Mutating a helical minibinder against a bacterial DUF4280 domain-containing protein

The site on this bacterial DUF4280 domain-containing protein is built mostly from loops, where hydrophobic side chains and prolines lie among small polar residues and backbone groups. The chemical problem is to cover that uneven surface with fairly rigid helices without stranding polar atoms away from both water and a partner.

The target sequence is: MGKNNEFVIDGATIKCSMGDKSASLKVTSNFSVYIKNKRVATALDCTNVNMMPPLVTFGTCKPYKAVPPPGCLCTFIPTGPWRGTYAKKTIGGKKVLIGSSYLICPRAAGKISITKTGQ

The starting binder, 81 residues long, is: GEAELRAFAEELARYMSLEAGLRLLRRIERNIRRQYRILRRFAKGGDRKELDAIFRKAFRQIRRLKRLLREAHRRKARRAQ

The two are predicted to dock like this:
């Protein structure tokens, strides 16, 4: 039920399992397909341009909490693409995100997940 | 915006050498540039123009952040005198 099956759109809320702040997703990979007047996100919406804020995205990083700033701050540099995408839909050859789609942060092994699809 | 970039640069200068901070910014820049090349192949006409504008702004912000980081380190060095 719910957001796991929903398509993700511009302005979606994302969270890292190791972070202390949520962030927003900005869509740059698709300019033609909309749901609720927002662009639909694809697997290529996976760089710092697509993260709002684009730096220190998820705040303080739990495994590095004891490290002095800036070492304790989120240094997630997404290397893409999103995983767990919808298997049956592409937009211009790019796989579409659903609420269960995710990224993995190599620094902290954090899972970046979608907490609100924007719908 | 501009104030956020300046605050971030001052924070980096407080706890990170200039060299380390520039390395971090260059890694971010390379990652963004790689994805820009990929996305540009998919974009056509006006969509390409919009994509170019978005990424051009991002690269300008990175260049400005590098300059602000250098300035923050210079101010830090002067205060230590």

All the effects described here are computed from the interfaces of predicted structures, and none is measured. In each round a script mutates the baseline, meaning the best design so far.

In round 1, p.Leu24Asn in helix 2 is predicted to destabilize the complex. The leucine rests against target Ile77, whereas the asparagine variant cannot be placed reliably. A short polar amide is probably a poor partner for that hydrocarbon side chain.

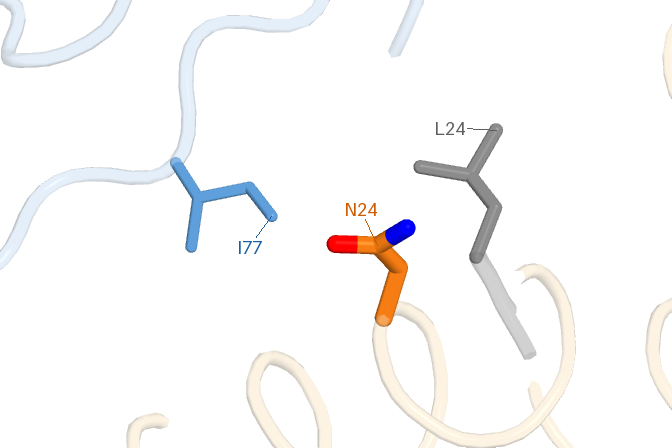
The p.Leu24Asn site beside target Ile77, with the old side chain in gray, the new one in orange and the target in blue. The close-ups each come from a single predicted structure, whose polar contacts are dashed; the discussion ignores those that don't recur across predictions.

Round 2 tries p.Arg34Gln, also in helix 2, and it ranks about the same. Neither side chain keeps a contact with the target, so the charge seems dispensable. The baseline stays as it is.

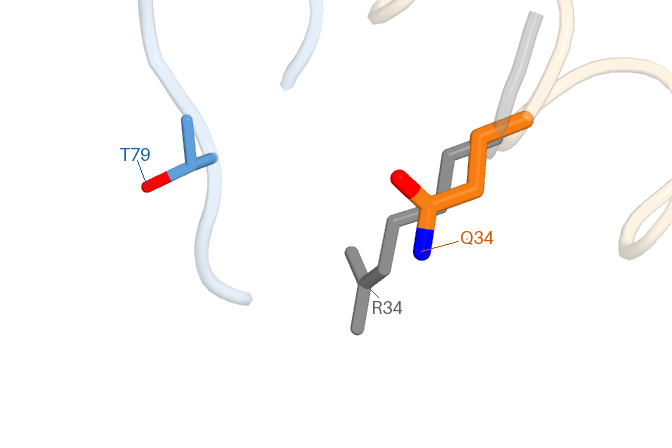
The p.Arg34Gln site with target Thr79.

In round 3, p.Leu51Asn in helix 3 is predicted to be harmful. Leu51 lies against the ring of target Phe31, and with asparagine no dependable binding arrangement emerges. Losing nonpolar cover for the ring is a plausible cause.

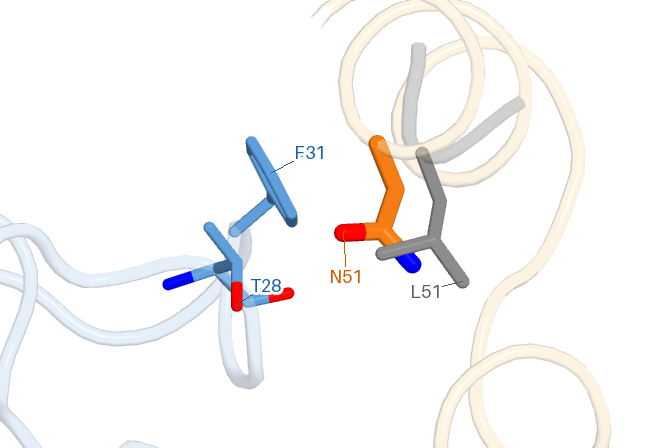
The p.Leu51Asn site with target Thr28 and Phe31.

Round 4 brings p.Leu51Tyr, which ranks worse. Tyrosine could in principle replace the leucine's contact with target Phe31 by stacking on it, but the modelled complex is too uncertain to show this. Its bulk or its hydroxyl may be the obstacle.

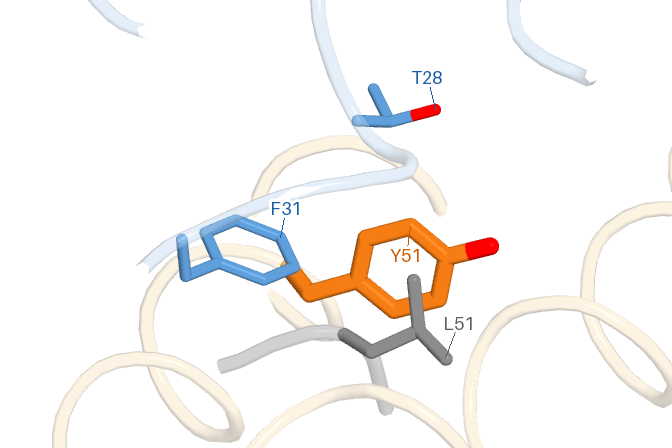
Target Thr28 and Phe31 around p.Leu51Tyr.

In round 5, the predicted effect of p.Asp47Phe in helix 3 is negative. Asp47 also touches target Phe31, but offering an aromatic partner in its place leaves the binder without a well-defined position. The aspartate may help the start of its own helix, as aspartates often do, though the contacts do not establish that.

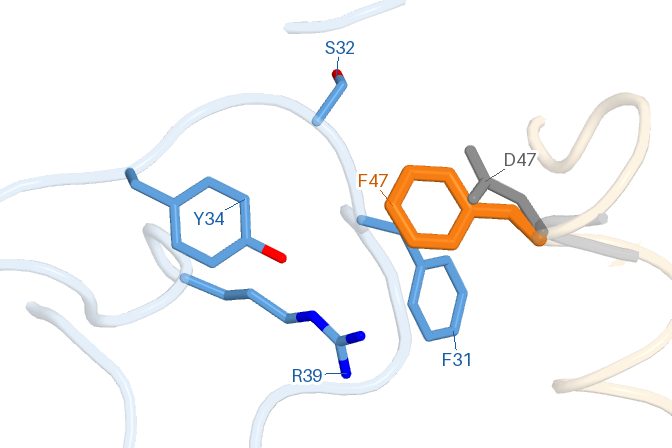
The p.Asp47Phe variant laid onto the earlier design's pose, with target Phe31, Ser32, Tyr34 and Arg39.

Round 6 tests p.Leu51Phe, which is predicted to destabilize the complex. The leucine's contact with target Phe31 again gives way to an uncertain model. Phenylalanine has no hydroxyl, so taken together the three substitutions suggest that this position needs leucine's size and shape as well as its hydrophobicity.

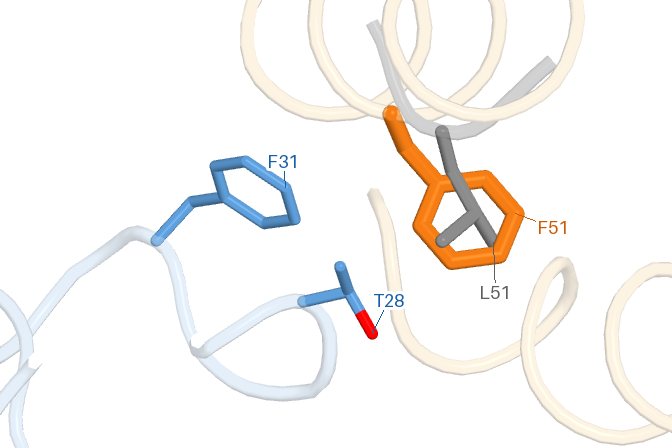
The p.Leu51Phe site with target Thr28 and Phe31.

In round 7, p.Leu39Pro in helix 2 ranks worse. Leu39 sits against target Ser29 and Leu44, and the variant finds no convincing fit. Proline has less reach and lacks a backbone amide hydrogen, so it may both remove packing and distort the helix.

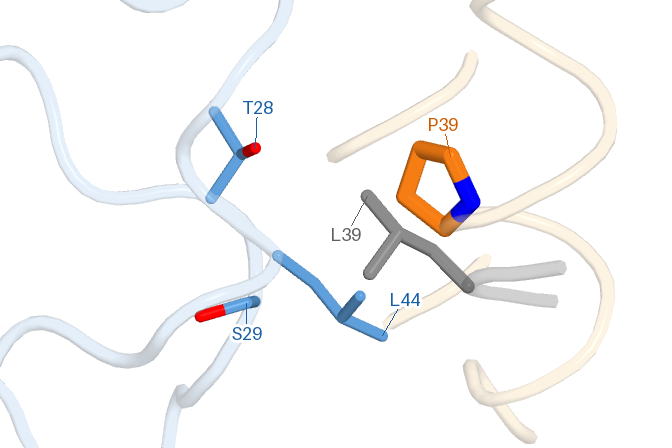
The p.Leu39Pro site with target Thr28, Ser29 and Leu44.

Round 8 introduces p.Arg27Trp in helix 2, and it is predicted to be harmful. Arg27 has no persistent target contact in this baseline, yet with tryptophan the docking becomes unreliable. The contacts do not explain why.

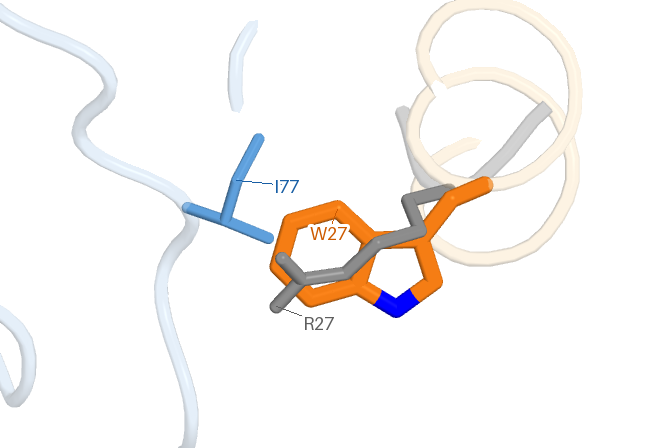
The p.Arg27Trp site with target Ile77.

In round 9, p.Glu11Ala in helix 1 is predicted to stabilize the complex greatly. The glutamate lies against target Leu73, while the alanine meets target Pro70. A small, helix-favoring side chain may let this proline-rich loop settle against the binder without the cost of partly burying a charge. The mutation is carried forward into the baseline.

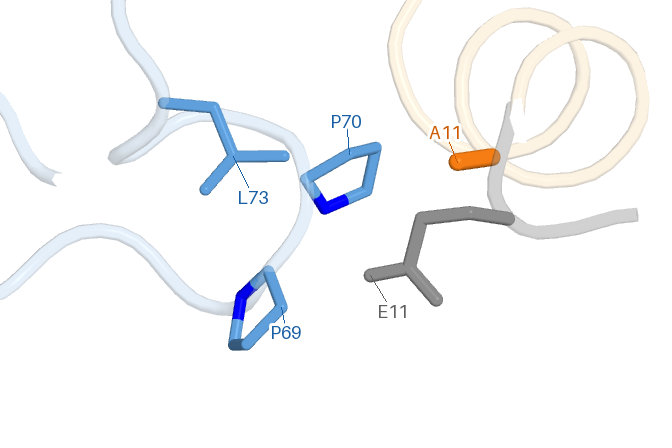
The p.Glu11Ala site with target Pro69, Pro70 and Leu73.

Round 10 tries p.Asp47Val, which ranks far worse. Where the aspartate touches target Phe31, the valine variant gives no trustworthy interface to inspect. Two quite different hydrophobic residues have now fared poorly here, which suggests that aspartate's polarity or backbone preferences matter more than extra nonpolar surface.

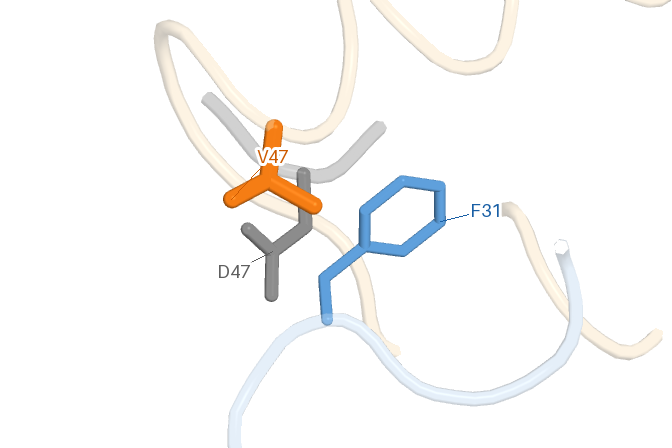
The p.Asp47Val site with target Phe31.

In round 11, the predicted effect of p.Phe55Tyr in helix 3 is strongly positive. The ring keeps its contact with target Val49 and now also leans on target Thr28 and hydrogen-bonds to it. Meanwhile binder Gln35 gives up its packing against target Leu44 and gains hydrogen bonds to target Thr47 and Asn50. One added hydroxyl thus appears to organize polar contacts on two helices while preserving the ring's hydrophobic role. Tyr55 joins Ala11 in the baseline.

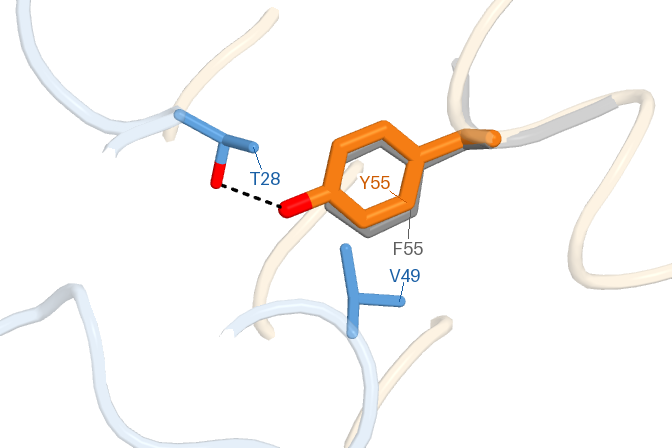
The p.Phe55Tyr site with target Thr28 and Val49.

Round 12 tests p.Ile32Ser in helix 2, which is predicted to destabilize the complex. Isoleucine sits against target Val49, whereas serine only grazes that residue and target Thr47. Binder Asn31 also loses its hydrogen bond to the backbone of target Pro78, so the isoleucine's bulk probably helps hold its neighbor in position.

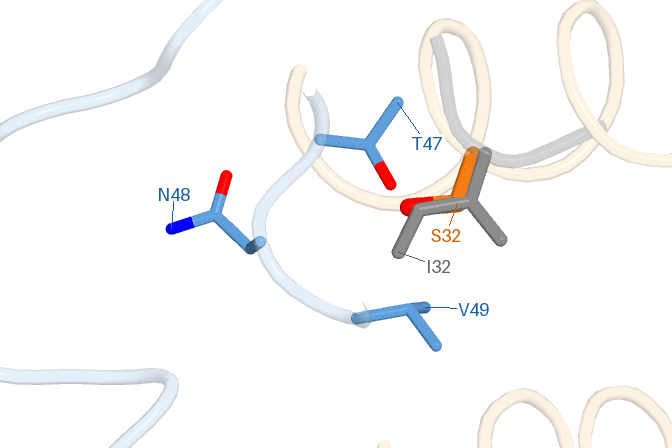
The p.Ile32Ser site with target Thr47, Asn48 and Val49.

In round 13, p.Glu4Arg in helix 1 is predicted to be harmless. Neither residue engages the target consistently, which likely explains why reversing the charge changes so little. It is not kept.

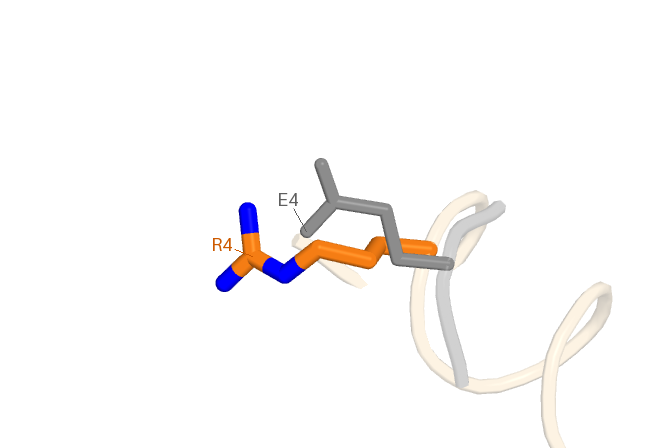
The p.Glu4Arg site, with no target residue close enough to draw.

Round 14 places p.Met16Lys in a binder loop, and the predicted effect is neutral. Methionine makes no lasting contact with the target and lysine adds none, so the baseline stands.

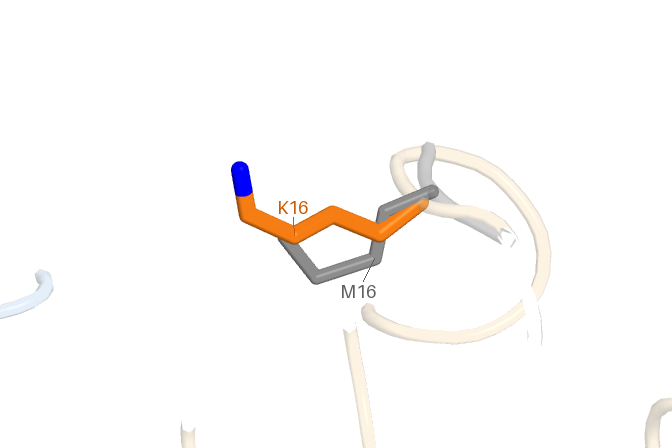
The p.Met16Lys site, too far from the target for any of its residues to appear.

In round 15, p.Asn31Pro in helix 2 ranks about level with the baseline. The hydrogen bond to the backbone of target Pro78 is replaced by packing against the same residue. Binder Leu39 exchanges target Leu44 for target Lys94, while binder Phe8 and Ile54 lose contact with target Val56 and Phe31, respectively. The new packing may offset these losses, although the contacts do not really explain why the helix tolerates a proline. The mutation is not carried forward.

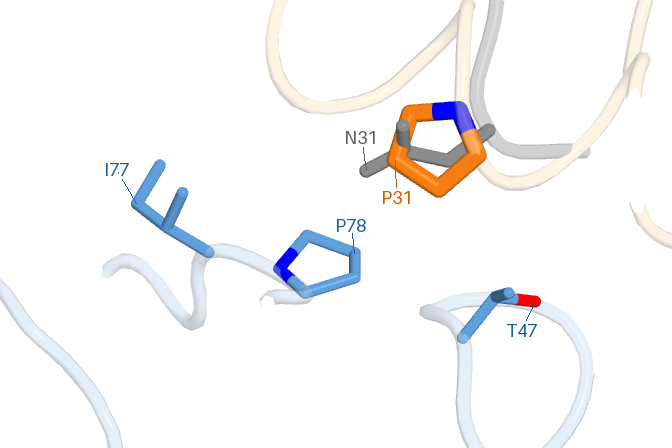
The p.Asn31Pro site with target Thr47, Ile77 and Pro78.

Round 16 brings p.Leu39Gln, which is predicted to be very harmful. Glutamine retains the leucine's contacts with target Ser29 and Leu44, and even adds hydrogen bonds to target Thr28 and the Leu44 backbone. However, binder Gln35 loses its bonds to that same backbone and to target Thr47 and Asn50. The new amide seems to compete with Gln35, something a leucine side chain cannot do.

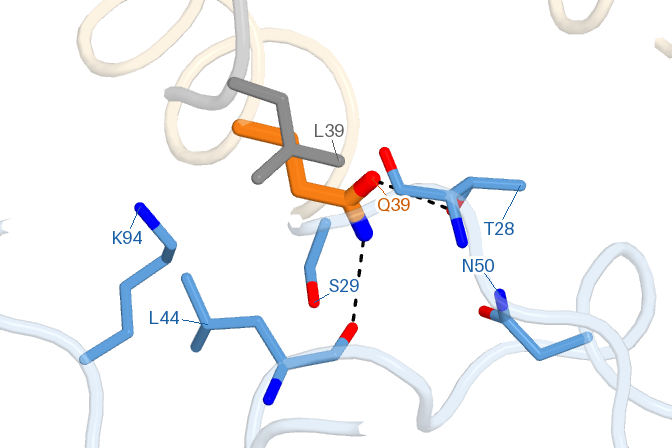
The p.Leu39Gln site with target Thr28, Ser29, Leu44, Asn50 and Lys94.

In round 17, p.Asn31Phe ranks worse. In place of the hydrogen bond to the target Pro78 backbone, the ring spreads across target Cys46, Thr47, Thr79 and Gly80, and binder Gln35 loses its bonds to target Thr47 and Asn50. Since proline also gives up the Pro78 bond and holds its rank, the disturbance of Gln35 is the likelier cause.

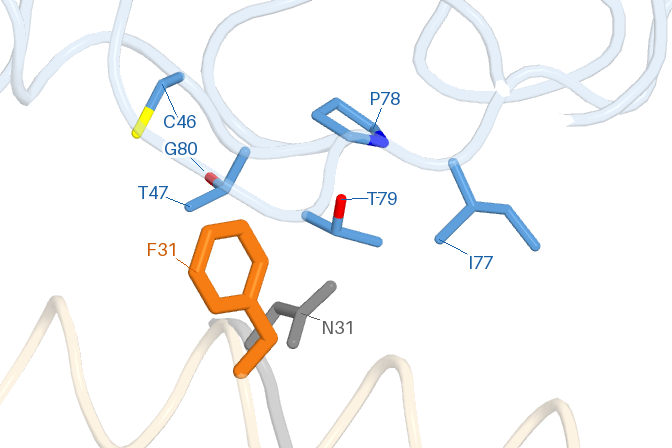
The p.Asn31Phe site with target Cys46, Thr47 and the stretch from Ile77 to Gly80.

The best design overall is p.Glu11Ala + p.Phe55Tyr, which ranks far better than the start and has a confidently predicted interface.

Its sequence is: GEAELRAFAEALARYMSLEAGLRLLRRIERNIRRQYRILRRFAKGGDRKELDAIYRKAFRQIRRLKRLLREAHRRKARRAQ

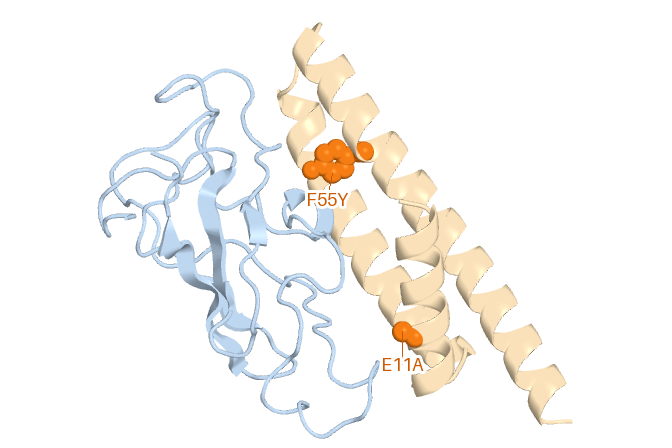
The whole final complex, with the target in pale blue, the binder in pale orange and the side chains from p.Glu11Ala + p.Phe55Tyr as orange spheres.

For this target, the predictions favor a small hydrogen-bond network surrounded by closely fitted nonpolar contacts. Binder Tyr55 supplies a ring for target Val49 and a hydroxyl for target Thr28, while binder Gln35 supplies an amide for target Thr47, Asn50 and the Leu44 backbone. Around them, aliphatic side chains are preferred: binder Leu24 on target Ile77, Ile32 on target Val49, Leu39 on target Ser29 and Leu44, and Leu51 on target Phe31. Binder position 11 does better with a small alanine facing target Pro70, position 47 favors aspartate over the hydrophobic residues tried, and position 31 accepts asparagine or proline. Binder Phe8, Tyr15, Ile28 and Ile54 add packing, and Glu50 forms a salt bridge with target Arg39, though none of these is tested by mutation.

The predictions argue against polar replacements for the aliphatic residues, proline at binder position 39, and large rings at binder positions 27, 31, 47 and 51, while the changes tried at 4, 16 and 34 matter little. They also disfavor new contacts that come at the expense of the hydrogen bonds made by binder Gln35.